The starting design was a 91-residue minibinder that rested two helices against a largely helical surface of an antitermination protein from Enterobacterales.

Target: MHDMYEVLDRWGAWAAADNSGVDWQPIAAGFKGLLPHGKKIRLQCDDDEGIMIDGCVARLYKYKPDEYELIIAHFVIGISLRSIAKRRRCSDGTIRKQLQTALGFINGVMYMLK

Starting design: SPLLERYKKQYAEDLAFAAEVKKDVDYVYGIVQELERQKEEAKKAGDKKRAEELKKKTEEWEAKLRVVALKEFALLREARWLLHQIRKLEQ

Predicted structure:
């Protein structure tokens, strides 16, 4: 679990750097009420790892769009899990369980692709 | 190769669909930006009631923006992954 969180943290920093040509401003605007103050510097993964993780995360969208939203909001946009929970009107514990499920799915896809 | 042809087809489909979703993203994003402008004008005018109404409407459209923007993002990221796979299979 800790390894996958750190993996996605580095991926999220990489993804936020606009490596795909995607304009993040519309996505960030959709989360405006939840945006954190300031943005800390984060270590990025390299392009090869980033592209592979993109594929794994994209698979999550097809099956679990709410978990995909959670991954993007937290790791790419930088919104706290508590803020996401409040917006979804559920407990912090519910969001943390959903995060664990999403990380497990992504880890499983990465394993199957090796 | 059947796998290569499948990935090429999926790549083209993802790009085409992302282009359609982009139109929705641009439309909804424009509405959010205009509502924010109106809200700022209401705040400058001291019209607290209108500013609060605009805040609620902005939040409604922000929810719509999240849905369409994340769809576009997922399609474009999958497309890049597919392109990477296509290049590897063509080596």
């Amino acid at each position: 679990m800790h390894d996958m969180y750190e993996v996605l943290d580095r991926w999220g920093a990489w993804a936020a750097a606009d490596n795909s040509g995607v304009d993040w401003q519309p996505i960030a605007a959709g989360f405006k009420g939840l945006l954190p103050h300031g943005k800390k510097i984060r270590l990025q993964c390299d392009d090869d790892e980033g592209i592979m993780i993109d594929g794994c995360v994209a698979r999550l969208y097809k099956y679990k769009p709410d978990e995909y939203e959670l991954i993007i909001a937290h790791f790419v946009i930088g919104i706290s899990l508590r803020s996401i929970a409040k917006r979804r009107r559920c407990s912090d514990g519910t969001i943390r369980k959903q995060l664990q499920t999403a990380l497990g799915f992504i880890n499983g896809v990465m394993y199957m692709l090796k | 190769s059947p796998l290569l042809e499948r990935y090429k087809k999926q790549y083209a489909e993802d790009l085409a669909f992302a282009a359609e979703v982009k139109k929705d993203v641009d439309y909804v994003y424009g509405i959010v930006q205009e509502l924010e402008r109106q809200k700022e004008e209401a705040k400058k005018a001291g019209d607290k009631k209108r500013a609060e109404e605009l805040k609620k409407k902005t939040e409604e459209w922000e929810a719509k923006l999240r849905v369409v923007a994340l769809k576009e993002f997922a399609l474009l990221r999958e497309a890049r992954w597919l392109l990477h796979q296509i290049r590897k299979l063509e080596q």

All structures and binding outcomes here were computed predictions, not measurements.

The binder's second helix supplied most of the interface, running from the target's Gly30 and Phe31, past Tyr68 and Tyr61, to Asp54 and Ile51. Its first helix lay against the target's Gln25, Pro26, Ala29 and Lys32. Each round tested a substitution on the running best, initially the starting design.

The first round tried L65R in the second helix, where leucine touched the target's Pro26, Ala29 and Gly30. The prediction classed it as affinity-neutral, and it was not kept. Arginine retained only Pro26, and the binder's first helix lost some packing, perhaps offset by new contacts from its second helix to the target's Asp23 and Trp24.

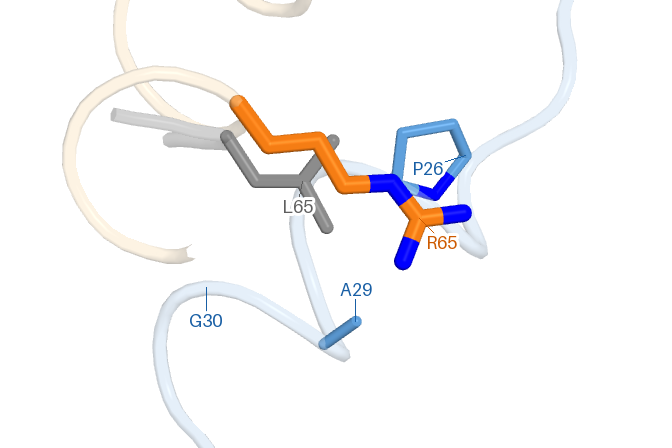
L65R beside Pro26, Ala29 and Gly30, with the old side chain gray, the new one orange and target residues blue. Dashes in these pictures mark polar contacts in a single prediction; the description keeps to bonds found in a majority of the models.

R80H, farther along that helix, replaced an arginine salt-bridged to the target's Asp54. The predicted effect on binding was neutral, so arginine stayed. Histidine only grazed the target's Trp14, Ile51 and Asp54, suggesting that the bridge was dispensable in this design.

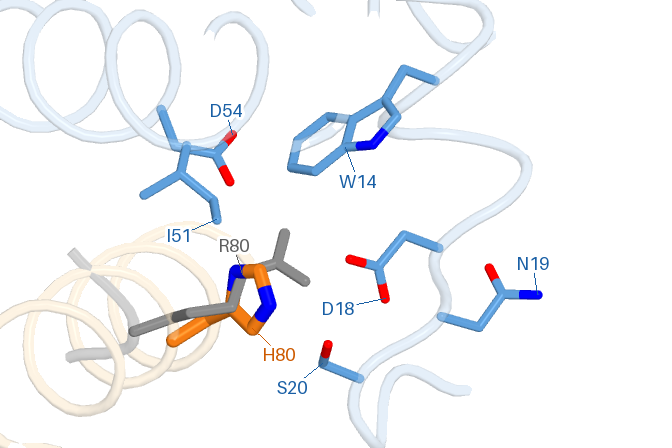
R80H with the target's Trp14, Ile51 and Asp54.

Next came Q33D, at a first-helix glutamine with no lasting target contact. It tended to improve modelled binding and entered the running best. Aspartate made no lasting contact either, and the binder's Glu36 stopped packing against the target's Lys32, so the contacts did not explain the gain.

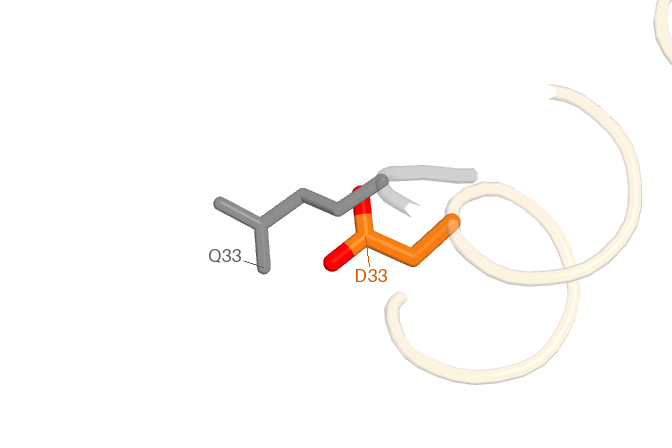
Q33D, with no target residue near enough to draw.

W81L replaced a second-helix tryptophan that spread across the target's Ile51, Met52, Gly55, Arg59 and Leu113. This variant was expected to bind less avidly than the running best. Leucine reached only Gly55, probably covering too little of the patch, and the binder's Arg77 lost its hydrogen bond to the target's Ala15 backbone.

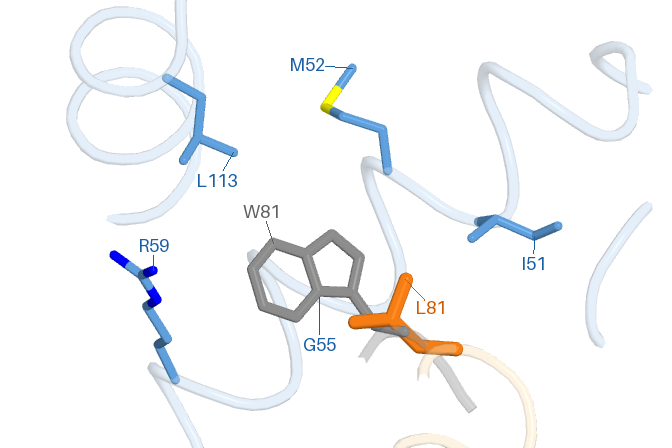
W81L with the target's Ile51, Met52, Gly55, Arg59 and Leu113.

W81S put a small, polar serine on the same patch in place of tryptophan. In silico, it lowered affinity, and tryptophan stayed. Serine merely brushed the target's Gly55, and the same hydrogen bond disappeared, again suggesting a need for broad coverage.

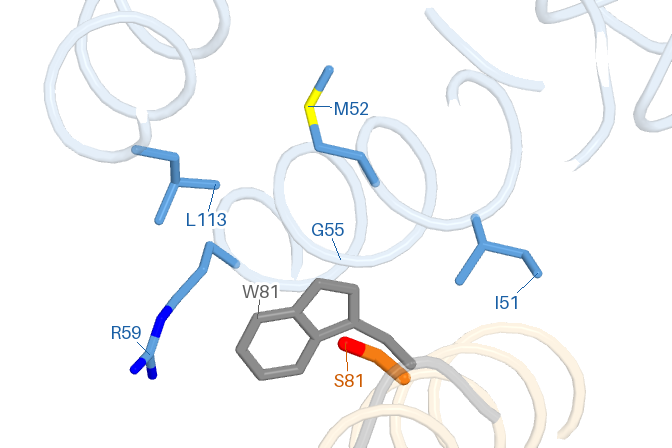
W81S with the target's Ile51, Met52, Gly55, Arg59 and Leu113.

Y29F removed the hydroxyl from a first-helix tyrosine lying against the target's Gln25, Pro26 and Ala29. In short, the prediction was worse binding, and tyrosine was retained. Phenylalanine touched the same residues, and the binder's Glu36 regained its packing against the target's Lys32, leaving no evident cause for the decline.

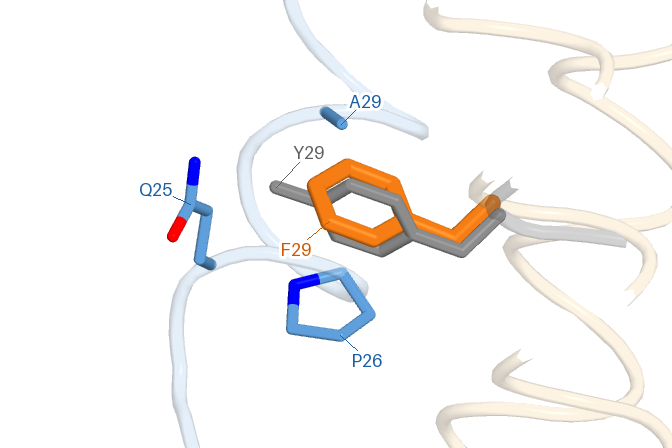
Y29F beside the target's Gln25, Pro26 and Ala29.

F73L changed a second-helix phenylalanine nestled among the target's Val22, Ile27 and Ile72. The prediction classed it as affinity-enhancing, and it joined Q33D in the running best. Leucine kept those partners and also reached the target's Trp24. A compact, branched side chain may have fitted this hydrophobic cluster better than a rigid ring.

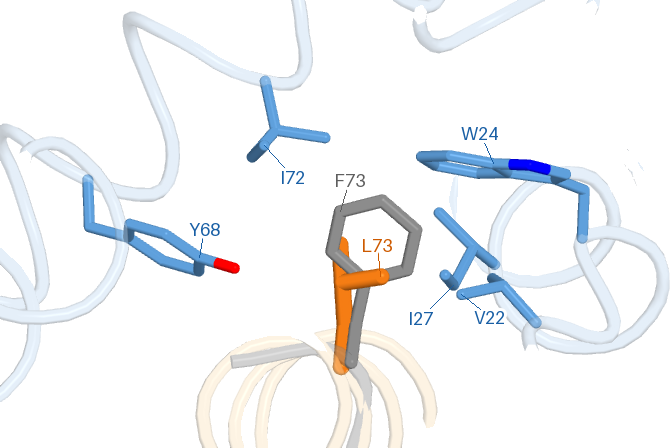
F73L among the target's Val22, Trp24, Ile27, Tyr68 and Ile72.

A74I enlarged the neighboring alanine, which sat against the target's Tyr61 and Tyr68 and hydrogen-bonded through its backbone to Tyr68. The computed effect on binding was severely detrimental, so alanine stayed. Isoleucine added the target's Ala58 but lost the hydrogen bond. Despite some new packing elsewhere, the binder's Lys71, Glu78 and Trp81 parted from the target's Tyr61, Lys62 and Gly55, respectively. The extra bulk probably kept the helix from seating closely.

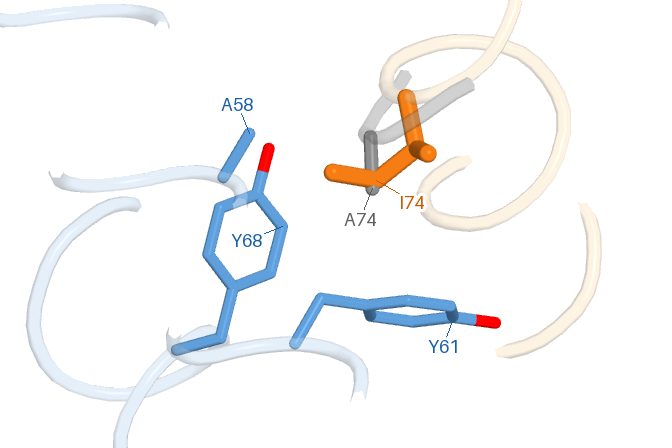
A74I against the target's Ala58, Tyr61 and Tyr68.

The next case was W81Y, at the tryptophan then covering the target's Ile51, Met52, Gly55 and Arg59. It tended to leave predicted binding alone and was not adopted. Tyrosine held all but Arg59, suggesting that an aromatic ring supplied the coverage that leucine and serine could not.

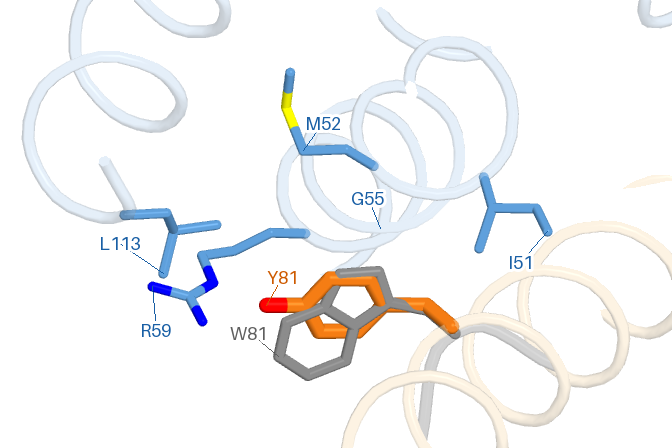
W81Y with the target's Ile51, Met52, Gly55, Arg59 and Leu113.

Y29M replaced the first-helix tyrosine, which still touched the target's Gln25, Pro26 and Ala29 and now also hydrogen-bonded to Gln25. The variant was expected to bind about as avidly as the running best, which stood unchanged. Methionine touched only Pro26, so neither the ring nor the hydrogen bond appeared essential.

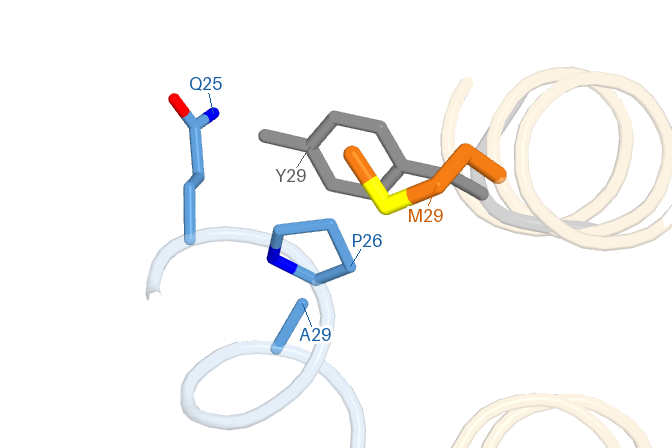
Y29M beside the target's Gln25, Pro26 and Ala29.

E78I removed a second-helix glutamate salt-bridged to the target's Lys62. In silico, affinity was essentially unaltered, and glutamate stayed. Isoleucine leaned on the target's Ala58 and Arg59, while the binder's Arg80 traded its bridge to the target's Asp54 for contact with Trp14. Added packing may have balanced the lost charge pairs.

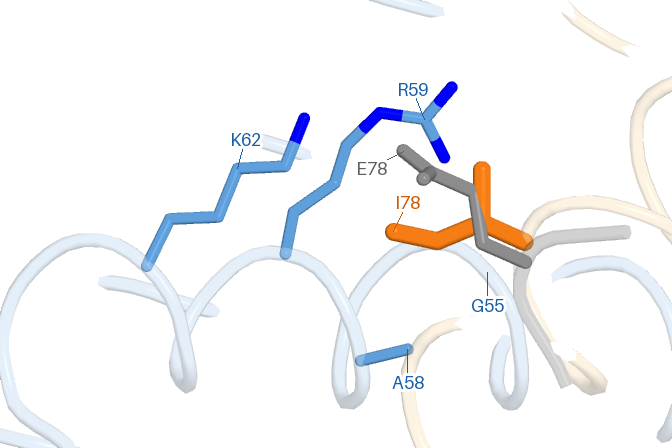
E78I near the target's Gly55, Ala58, Arg59 and Lys62.

E78D shortened that same partner of the target's Lys62 while preserving its charge. The forecast, in brief, was no real change in binding, and the substitution was set aside. Aspartate paired with the target's Arg59 instead, apparently an even exchange between nearby basic residues.

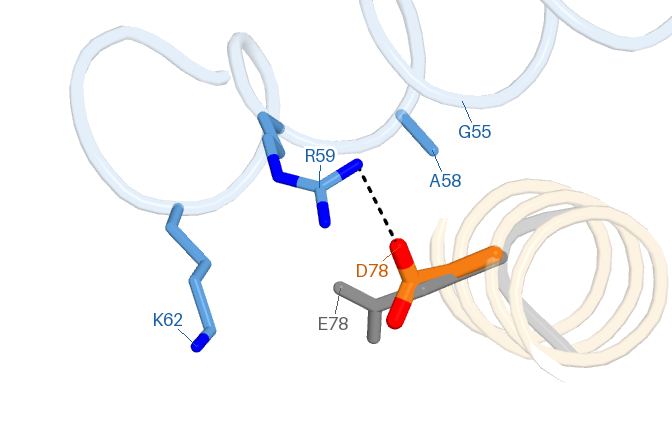
E78D near the target's Gly55, Ala58, Arg59 and Lys62.

Y29H placed a smaller, polar ring where tyrosine met the target's Gln25, Pro26 and Ala29. Its computed classification was affinity-neutral, and it was not kept. Histidine held Pro26 and Ala29 but released Gln25. Since both histidine and methionine were tolerated, loss of the hydroxyl alone seemed a poor explanation for the phenylalanine result, although that round preceded F73L.

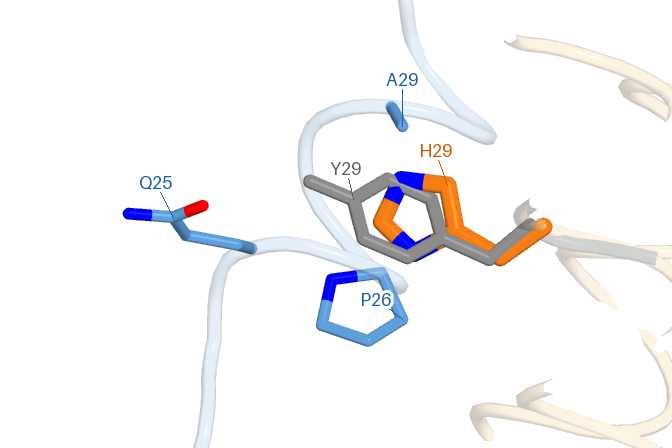
Y29H beside the target's Gln25, Pro26 and Ala29.

R80Y replaced an arginine that by then formed salt bridges with the target's Asp18 and Asp54 and a hydrogen bond with Ser20. The predicted effect on binding was detrimental, so arginine remained. Tyrosine exchanged that network for contact with the target's Ile51. Histidine had been tolerated when arginine had fewer partners, so the cost may have reflected either the richer network lost or tyrosine's larger ring.

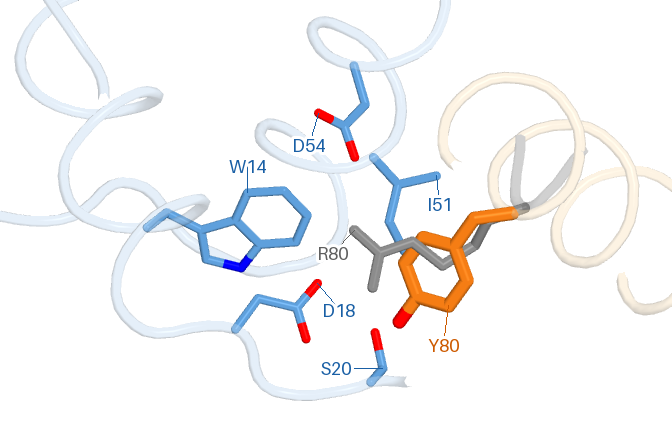
R80Y with the target's Trp14, Asp18, Ser20, Ile51 and Asp54.

Then came K71L, at a second-helix lysine lying against the target's Tyr61. It worsened predicted binding greatly and was dropped. The variant could not be placed reliably on the target, so its contacts offered no explanation. Lysine can lay its flexible carbon chain along a ring while keeping its charged tip in water, a combination that may have mattered here.

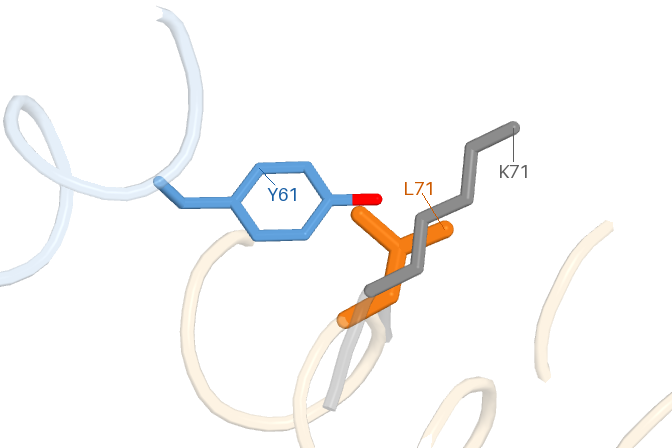
K71L laid onto the earlier design's pose, beside the target's Tyr61.

R77L replaced a second-helix arginine that bridged to the target's Asp18 and Asp54, hydrogen-bonded to its Ala15 backbone and touched its Val22. This variant was expected to bind more avidly than the running best and took its place. Leucine settled against the target's Asp54 and Val57. The binder's Arg80 left the target's Asp18 and gained Trp14 and the Ser20 backbone, while the binder's Leu70 gained a backbone hydrogen bond to the target's Tyr68. Burying a charge carries a cost that salt bridges do not always repay, so a compact nonpolar residue may have suited this site better.

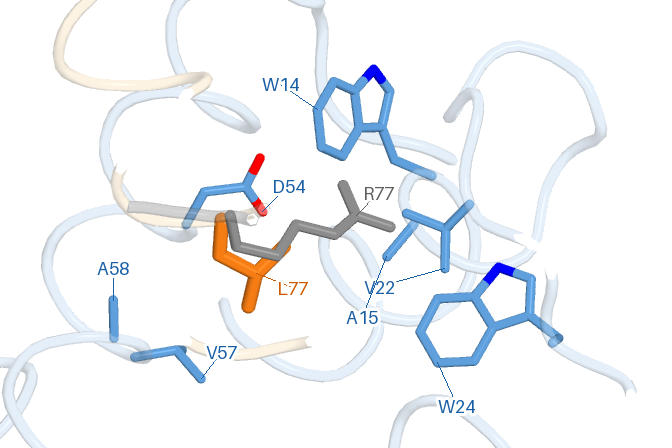
R77L among the target's Ala15, Val22, Asp54 and Val57.

The best design overall carried Q33D/F73L/R77L and was predicted to bind far better than the start, with a confidently modelled interface.

Final design: SPLLERYKKQYAEDLAFAAEVKKDVDYVYGIVDELERQKEEAKKAGDKKRAEELKKKTEEWEAKLRVVALKELALLLEARWLLHQIRKLEQ

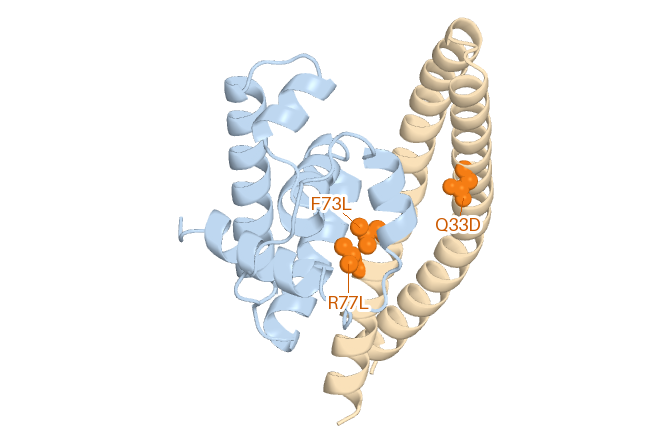
The final complex, with the target pale blue, the binder pale orange and the Q33D/F73L/R77L side chains as orange spheres.

Against this target, the predictions favored a closely seated second helix with a largely nonpolar face. On the binder, that meant leucine at 73 for the target's hydrophobic cluster around Ile27, leucine at 77 beside the target's Val57, a small alanine at 74 against the target's tyrosines, and tryptophan or tyrosine at 81 over the target's Ile51 and Gly55. They also favored keeping the binder's Lys71 and Arg80, and placing aspartate at 33 for reasons the contacts did not reveal.

Binder positions 65 and 78 tolerated the substitutions tried, and 29 accepted methionine or histidine. The choices to avoid, by prediction, were above all isoleucine at 74 and leucine at 71, followed by leucine or serine at 81, tyrosine at 80 and phenylalanine at 29.